# Shaping a nanobody against ribosomal protein L36

A phenylalanine stands out in the first helical stretch of this target, an aromatic ring with aspartate, arginine and glutamate close by in the sequence. The target is ribosomal protein L36 from Cyanophyceae, possibly just one domain of it, and the binder is a 114-residue nanobody. All structures and binding effects here are computed predictions, not measurements.

Target sequence: MNWYSQLTHLIMDFYREDPTELGALQPLQACKLSRRWGVLRVECPDRQTADRLAQVGDLLREPVAEMRLSQYINILVRGTLVASLPVHVPKLKT

Starting nanobody: QVQLVESGGGLVQVGGSLRLSCVVSGSVRYLYSIGWYRQAPGKRREMVADIYVFGTTNYAGSVKGRFTISRDNAKKTSYLQMNNVKPEDTGVYYCRLSGRRSYWGQGTQVTVSS

Backbone model:
Amino acid sequence: MNWYSQLTHLIMDFYREDPTELGALQPLQACKLSRRWGVLRVECPDRQTADRLAQVGDLLREPVAEMRLSQYINILVRGTLVASLPVHVPKLKT
Amino acid sequence: QVQLVESGGGLVQVGGSLRLSCVVSGSVRYLYSIGWYRQAPGKRREMVADIYVFGTTNYAGSVKGRFTISRDNAKKTSYLQMNNVKPEDTGVYYCRLSGRRSYWGQGTQVTVSS
């Protein structure tokens, strides 16, 4: 079974030129990502992983906002919500 | 290094059609969001169409129903199909690859003549 998802690859590749941010997001690779009804679900294997991701929530928000993947990011452990991160996309005028 | 190259611009008669292409090359694994923008002389660059990574599209009101944006991920290419063109569609058309850094192409001129 392949635990990698296209969603994880999209988020990590957003930081392909940024090794510090890639390192901080490494725990995301242990999570199962899915997207439905404007919500990106991040199902983590344990609370420590979920807490690490919540601490770097802006690193999740930025690619989700830029790619318009969802309006919310929910971080869960065994179905229990640990954090809900709203994603708001202010459009930059160019 | 990431490069975007637009092509397909040129002269087109009012009511005609033209297809623009934007080829993305370099060290990019996934195409994120691709947008098409245009700029007429003396005006600001304005959004024309966006296509997001899972295919959702967004259009400026002035082009809805006339323009269609699409993408081919295997070719790392976005297309802008311009139908029923009007004089106000004249300008330089740019593609933009969104990401943590924005990348822009050099632009391709579209001129609508009567």
């Amino acid at each position: 079974m392949n635990w990698y998802s296209q969603l994880t690859h999209l988020i990590m590749d957003f930081y392909r030129e940024d090794p510090t941010e890639l390192g901080a997001l490494q725990p995301l690779q242990a999570c199962k990502l899915s997207r439905r009804w404007g919500v990106l679900r991040v199902e983590c294997p344990d609370r420590q992983t979920a807490d690490r991701l919540a601490q770097v929530g802006d690193l999740l928000r930025e690619p989700v906002a830029e790619m318009r993947l969802s309006q919310y990011i929910n971080i869960l452990v065994r179905g229990t919500l640990v954090a809900s991160l709203p994603v708001h996309v202010p459009k930059l005028k160019t | 290094q990431v490069q975007l190259v637009e092509s397909g611009g040129g002269l087109v008669q009012v009511g005609g059609s033209l297809r623009l292409s934007c080829v993305v090359s370099g060290s990019v694994r996934y195409l994120y969001s691709i947008g098409w923008y245009r700029q007429a002389p003396g005006k600001r660059r304005e959004m024309v169409a966006d296509i997001y990574v899972f295919g959702t599209t967004n259009y400026a009101g002035s082009v809805k129903g006339r323009f269609t944006i699409s993408r081919d991920n295997a070719k790392k290419t976005s297309y802008l199909q311009m139908n029923n063109v009007k004089p106000e569609d004249t300008g330089v058309y740019y593609c933009r690859l969104s990401g943590r850094r924005s990348y822009w192409g050099q632009g391709t001129q579209v001129t609508v003549s009567s």

Numbering runs sequentially along each chain, without an antibody scheme. Every edit is in the binder, and each mutant is compared with the template, the best design so far. The starting design is the first template, and it has no reliable placement on the target.

## The binder's CDR loops

Should I expect R29Y with Y52E to leave binding intact, or change it? Change it, for the worse, by prediction. CDR1 loses a positive charge and CDR2 trades a ring for an acid, but neither design docks reliably, so contacts cannot explain the decline.

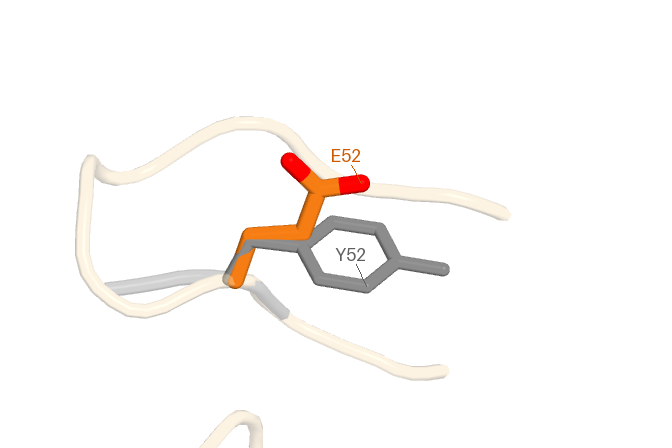
Y52E with the old binder laid onto the new pose, old side chain gray and new orange; target residues are blue in these close-ups, but none is near enough here. Here and below, any dashes link polar atoms that lie close in one sampled model; some don't hold up in repeat predictions, and the text doesn't count them.

Will Y30N let the binder engage the target more strongly? No, it is predicted to bind about as strongly. A small amide replaces a CDR1 ring, and the placement stays uncertain.

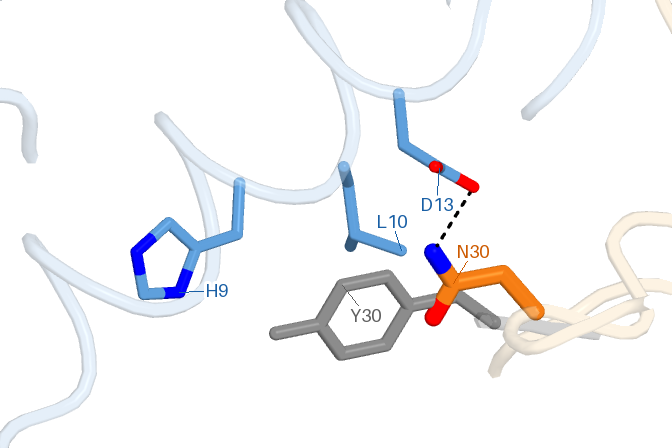
Y30N with target H9, L10 and D13.

What is the best estimate of how V28D affects binding? It preserves it, by this estimate. Exchanging a hydrophobic CDR1 side chain for an acid does not settle the binder on the target.

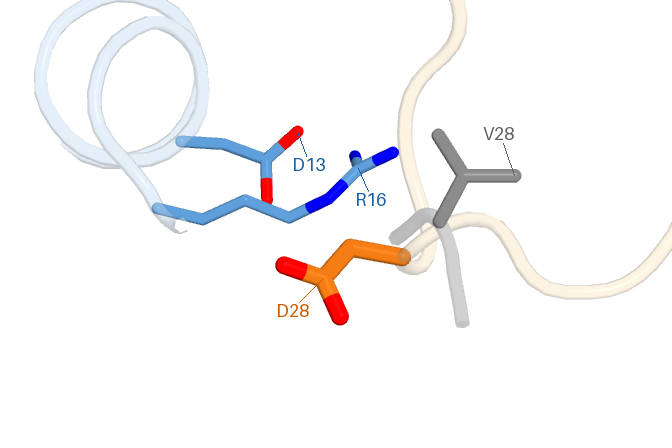
V28D with target D13 and R16, the old binder laid onto the new pose.

Should R29N with R100W leave binding intact, or change it? The prediction is a change for the worse. CDR1 and CDR3 each lose a positive charge, though there are no dependable contacts to show which matters.

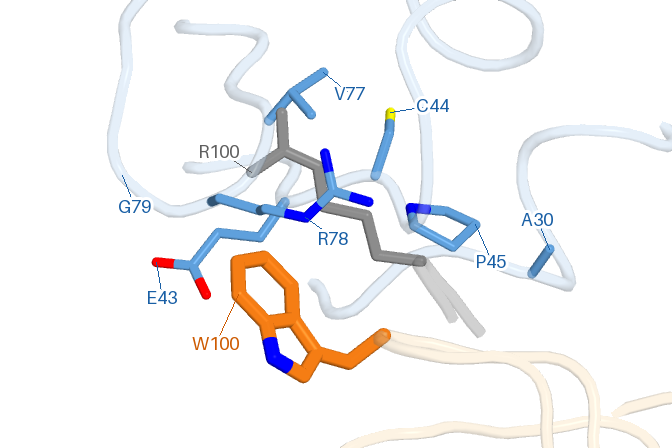
R100W with target residues including E43, V77 and R78, the old binder laid onto the new pose.

Will Y52W with G99Y let the binder engage more strongly? No, less strongly in the model. CDR2 and CDR3 both gain aromatic bulk, but the docking remains too uncertain to supply a reason.

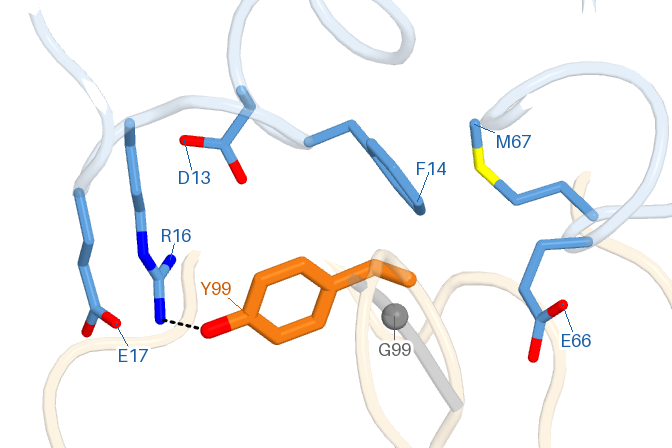
G99Y with target residues including D13, F14, E17 and M67.

Does Y30H with Y103W strengthen, weaken or preserve binding? It preserves it, by this estimate. These ring-for-ring swaps in CDR1 and CDR3 leave the binder without a definite position.

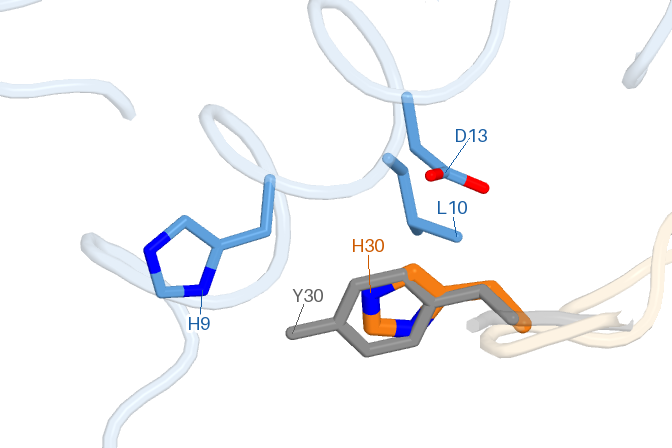
Y30H with target H9, L10 and D13.

## The acidic surface around target F14

Should I expect G99R to leave binding intact, or change it? Change it, for the better, by prediction, and this mutant becomes the template. The binder now docks convincingly. Where CDR3 had no side chain, R99 forms salt bridges with target D13 and E17 and rests against F14. Pairing with two acids plausibly outweighs the like charge of nearby target R16.

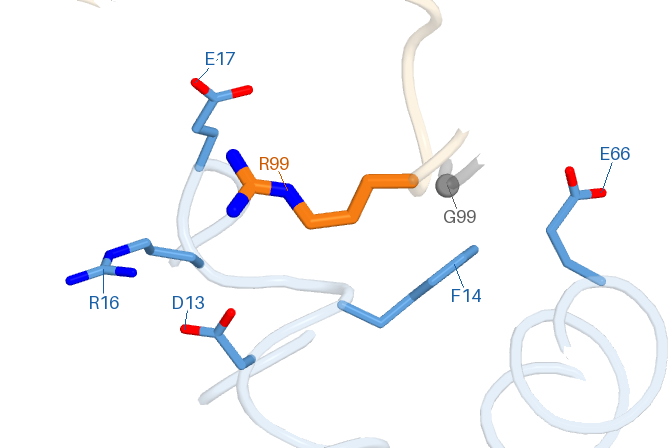
G99R with target D13, F14, R16, E17 and E66.

Will S98D with R100L let the binder engage more strongly? No, far less strongly in the model, and the defined pose disappears. In the template's CDR3, S98 hydrogen-bonds to target E66. R100 forms salt bridges with target D18, E21 and E62 and lies against F14 and Y15. Leucine cannot pair with those acids, and aspartate may repel E66, so either edit could be responsible.

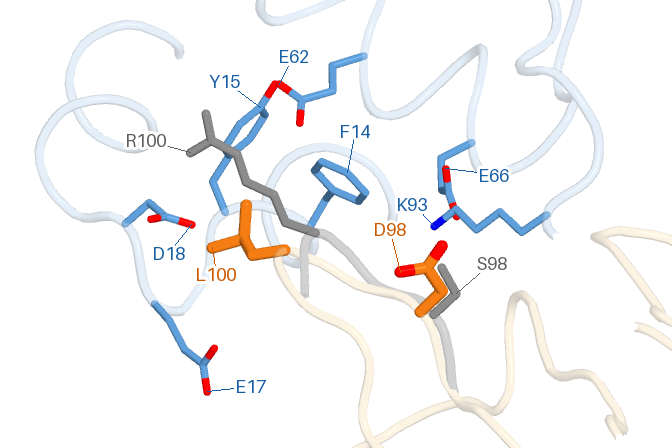
R100L and S98D with target residues including F14, D18, E62 and E66, the mutant laid onto the template's pose.

Does V28L with S33D strengthen, weaken or preserve binding? It greatly weakens it, by this estimate, leaving no reliable pose. In CDR1, V28 has no steady target contact, whereas S33 hydrogen-bonds to the backbone of target E66. An acid beside that glutamate is the likelier culprit, although the edits are not tested apart.

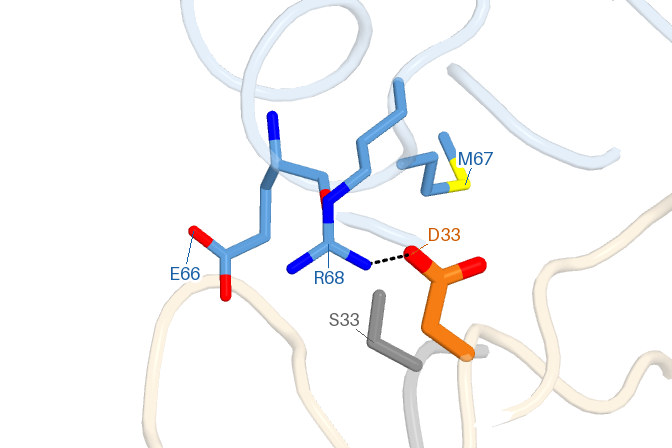
S33D with target E66, M67 and R68.

Should S33Y with R99N leave binding intact, or change it? The prediction is a change for the better, and both edits enter the template. Position 33 exchanges its hydrogen bond to the target E66 backbone for ring contact with target K93. N99 gives up the salt bridges and only grazes target F14 and E66.

Elsewhere, binder Y32 trades its hydrogen bond to target D13 for one to the L10 backbone and settles against F14, while the backbone of binder S27 bonds to target R16. Binder F54 and R100 lose packing with target R35 and E21, respectively. The gain may come from this wider rearrangement, and neither edit can claim it alone.

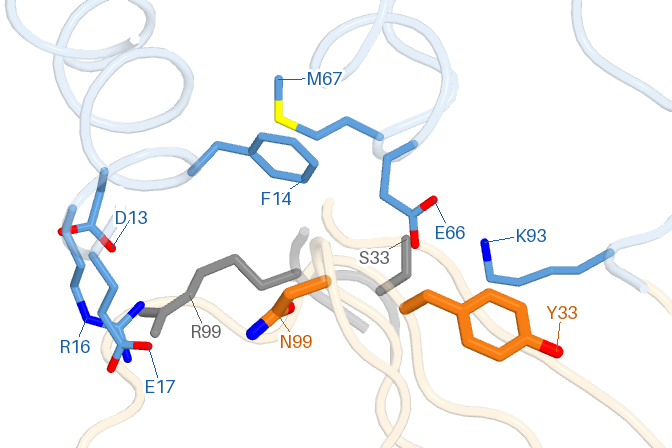
R99N and S33Y with target residues including D13, F14, E17, E66 and K93.

## CDR2 and the target's E66 to R68 stretch

Will R29I with Y52Q let the binder engage more strongly? No, it is predicted to bind far less strongly, with no settled placement. In the template, R29 touches target D13, while Y52 lies across target E66, M67 and R68 and hydrogen-bonds to R68. Isoleucine removes a positive charge beside an acid, and glutamine lacks the ring's broad face. Both could contribute.

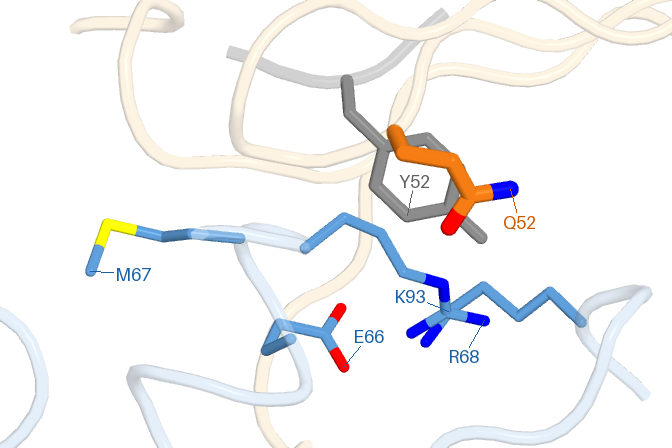
Y52Q with target E66, M67, R68 and K93, the mutant laid onto the template's pose.

How does Y52L with S98L affect estimated binding? It weakens it greatly, and the docking again becomes unreliable. Leucine is hydrophobic, but it can reproduce neither the hydrogen bond from Y52 to target R68 nor those from S98 to target E66 and K93. Losing these polar links may explain the fall.

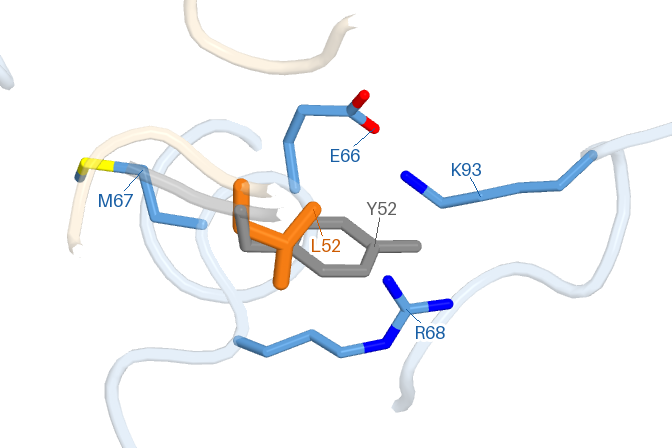
Y52L with target E66, M67, R68 and K93.

Should I expect Y30H with Y52D to leave binding intact, or change it? Change it, much for the worse, by prediction, and the pose is lost. The template's Y30 nestles against target W3, H9, L10 and D13, a surface that histidine may cover less well. Aspartate at 52 could in principle pair with target R68, but it is short and would also face E66.

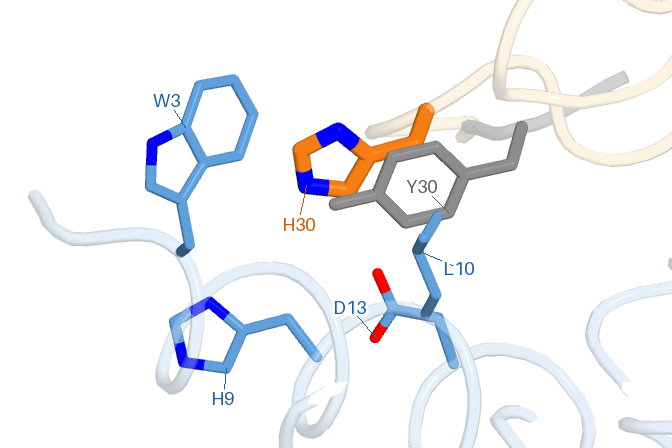
Y30H with target W3, H9, L10 and D13.

Will Y52R let the binder engage more strongly? No, far less strongly in the model, with no dependable pose. This single edit shows the importance of Y52 directly. Arginine would bring a like charge toward target R68, but acidic and neutral replacements also appear only in poorer mutants. The common thread is probably the loss of tyrosine's particular fit, a flat ring across E66, M67 and R68 combined with a hydrogen bond.

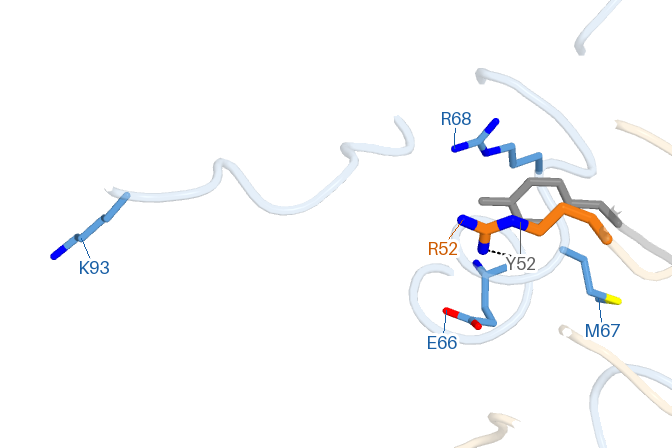
Y52R with target E66, M67, R68 and K93.

## CDR1 and CDR3 along the target's first helical stretch

Does N58D with N99Q strengthen, weaken or preserve binding? It weakens it, by this estimate. Position 58 in CDR2 trades contact with target L92 for a salt bridge to R68. Q99 reaches further than asparagine, pressing against target F14 and hydrogen-bonding to its backbone. Meanwhile, binder S98 loses its hydrogen bond and packing with target K93. That loss may offset the new bonds, but the contacts give no clear explanation.

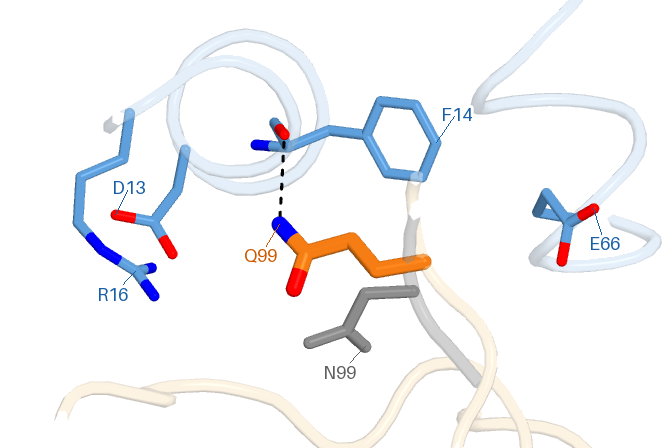
N99Q with target D13, F14, R16 and E66.

Should S27W with N99L leave binding intact, or change it? The prediction is a large change for the better, and both edits join the template. In CDR1, a backbone hydrogen bond from S27 to target R16 gives way to a tryptophan ring lying against R16 and E17. L99 sits against target F14, which asparagine only brushed.

Binder Y30 shifts from target D13 toward Q6, and binder Y32 exchanges hydrogen bonds to the target L10 and F14 backbones for packing and a hydrogen bond with D13. Both edits plausibly help by burying nonpolar surface, but their shares are unknown.

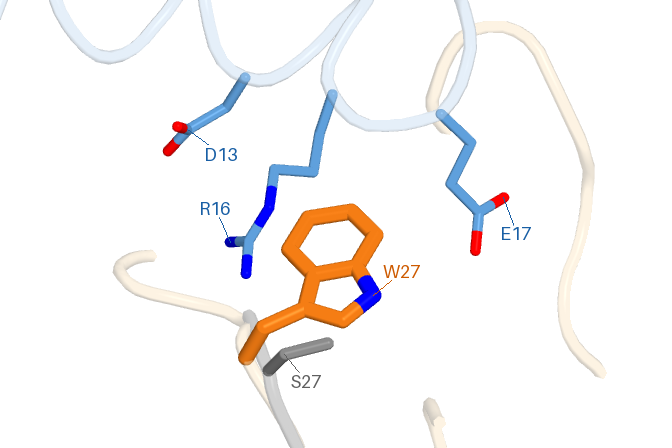
S27W with target D13, R16 and E17, the old binder laid onto the new pose.

Will Y30E with Y103V let the binder engage more strongly? No, it is predicted to bind far less strongly. Y30 covers target Q6, H9 and L10 and hydrogen-bonds to H9, whereas E30 bonds to Q6 and touches L10 but leaves H9. V103 loses the tyrosine's hydrogen bond to target E17 and makes no steady contact. Binder W27 and R100 also lose packing with target E17 and E21, respectively. The interface appears to loosen in both loops, with no way to apportion blame.

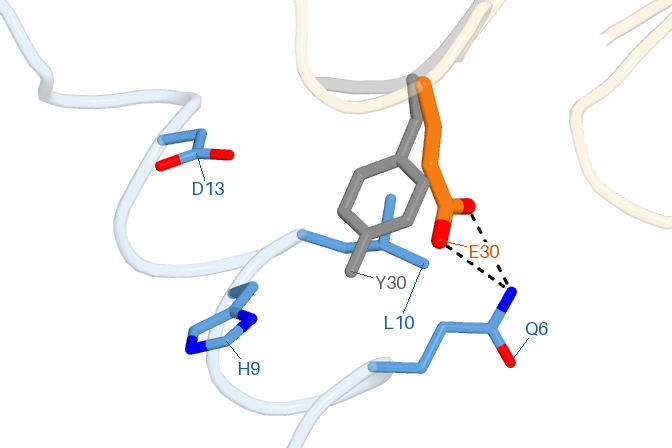
Y30E with target Q6, H9, L10 and D13.

Does L99F strengthen, weaken or preserve binding? It greatly weakens it, by this estimate. F99 touches target D13 and M67 as well as F14, and binder W27 gains a hydrogen bond to target E17. However, binder Y30 loses its packing and hydrogen bond with target H9, and binder R100 loses packing with target E21. A rigid ring at 99 seems to displace its neighbours, so its extra contacts may come at the expense of better ones.

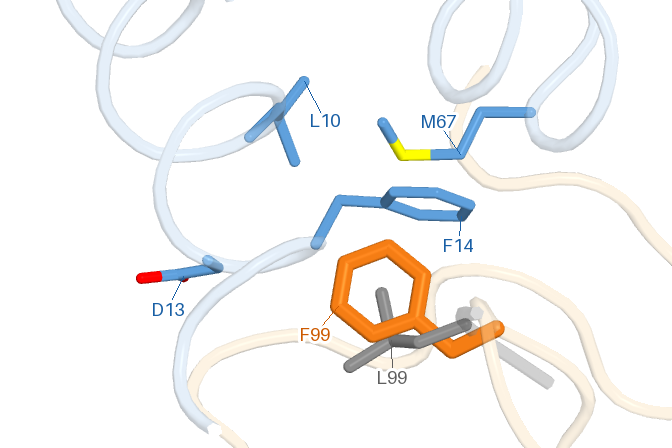
L99F with target L10, D13, F14 and M67.

## The whole interface

The best design carries S27W, S33Y and, by way of arginine and asparagine, G99L. It is predicted to bind far better than the start, with a confidently modelled interface.

Final nanobody: QVQLVESGGGLVQVGGSLRLSCVVSGWVRYLYYIGWYRQAPGKRREMVADIYVFGTTNYAGSVKGRFTISRDNAKKTSYLQMNNVKPEDTGVYYCRLSLRRSYWGQGTQVTVSS

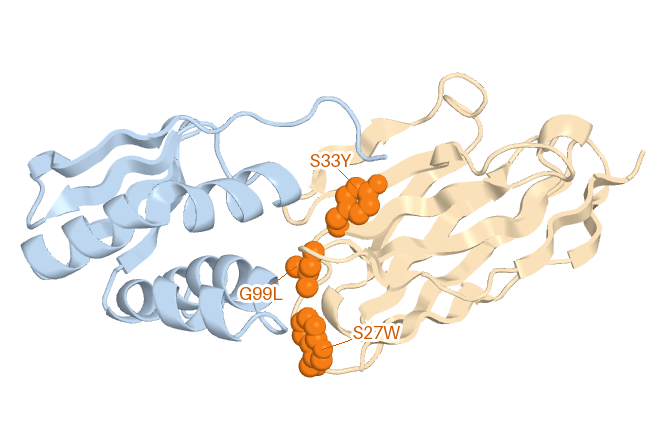
The final complex, target pale blue and binder pale orange, with side chains that differ from the start as orange spheres.

The predictions favor nonpolar contact at the centre of the site. Binder L99 meets target F14, while binder Y30, Y32, V53 and F54 gather around target L10, with F54 also reaching L7, R35 and L69. Tyrosine at 52 is the best-supported requirement, touching target M67, R68 and K93 and hydrogen-bonding to R68. Rings at binder 27 and 33, against target R16 and E17 and against K93, respectively, are favored too, although each arrives with another edit.

Around that centre, the models favor positive charges and hydrogen-bond donors facing the target's acids. Binder R100 pairs with target D18, E21 and E62, R101 with E17 and D18, and R29 with D13. Binder Y32 and Y103 hydrogen-bond to target D13 and E17, respectively.

The predictions argue most directly against arginine at 52 and phenylalanine at 99. Paired edits also suggest avoiding other replacements of Y52, the removal of R29, R100 or Y103, and acids at binder positions 30, 33 or 98.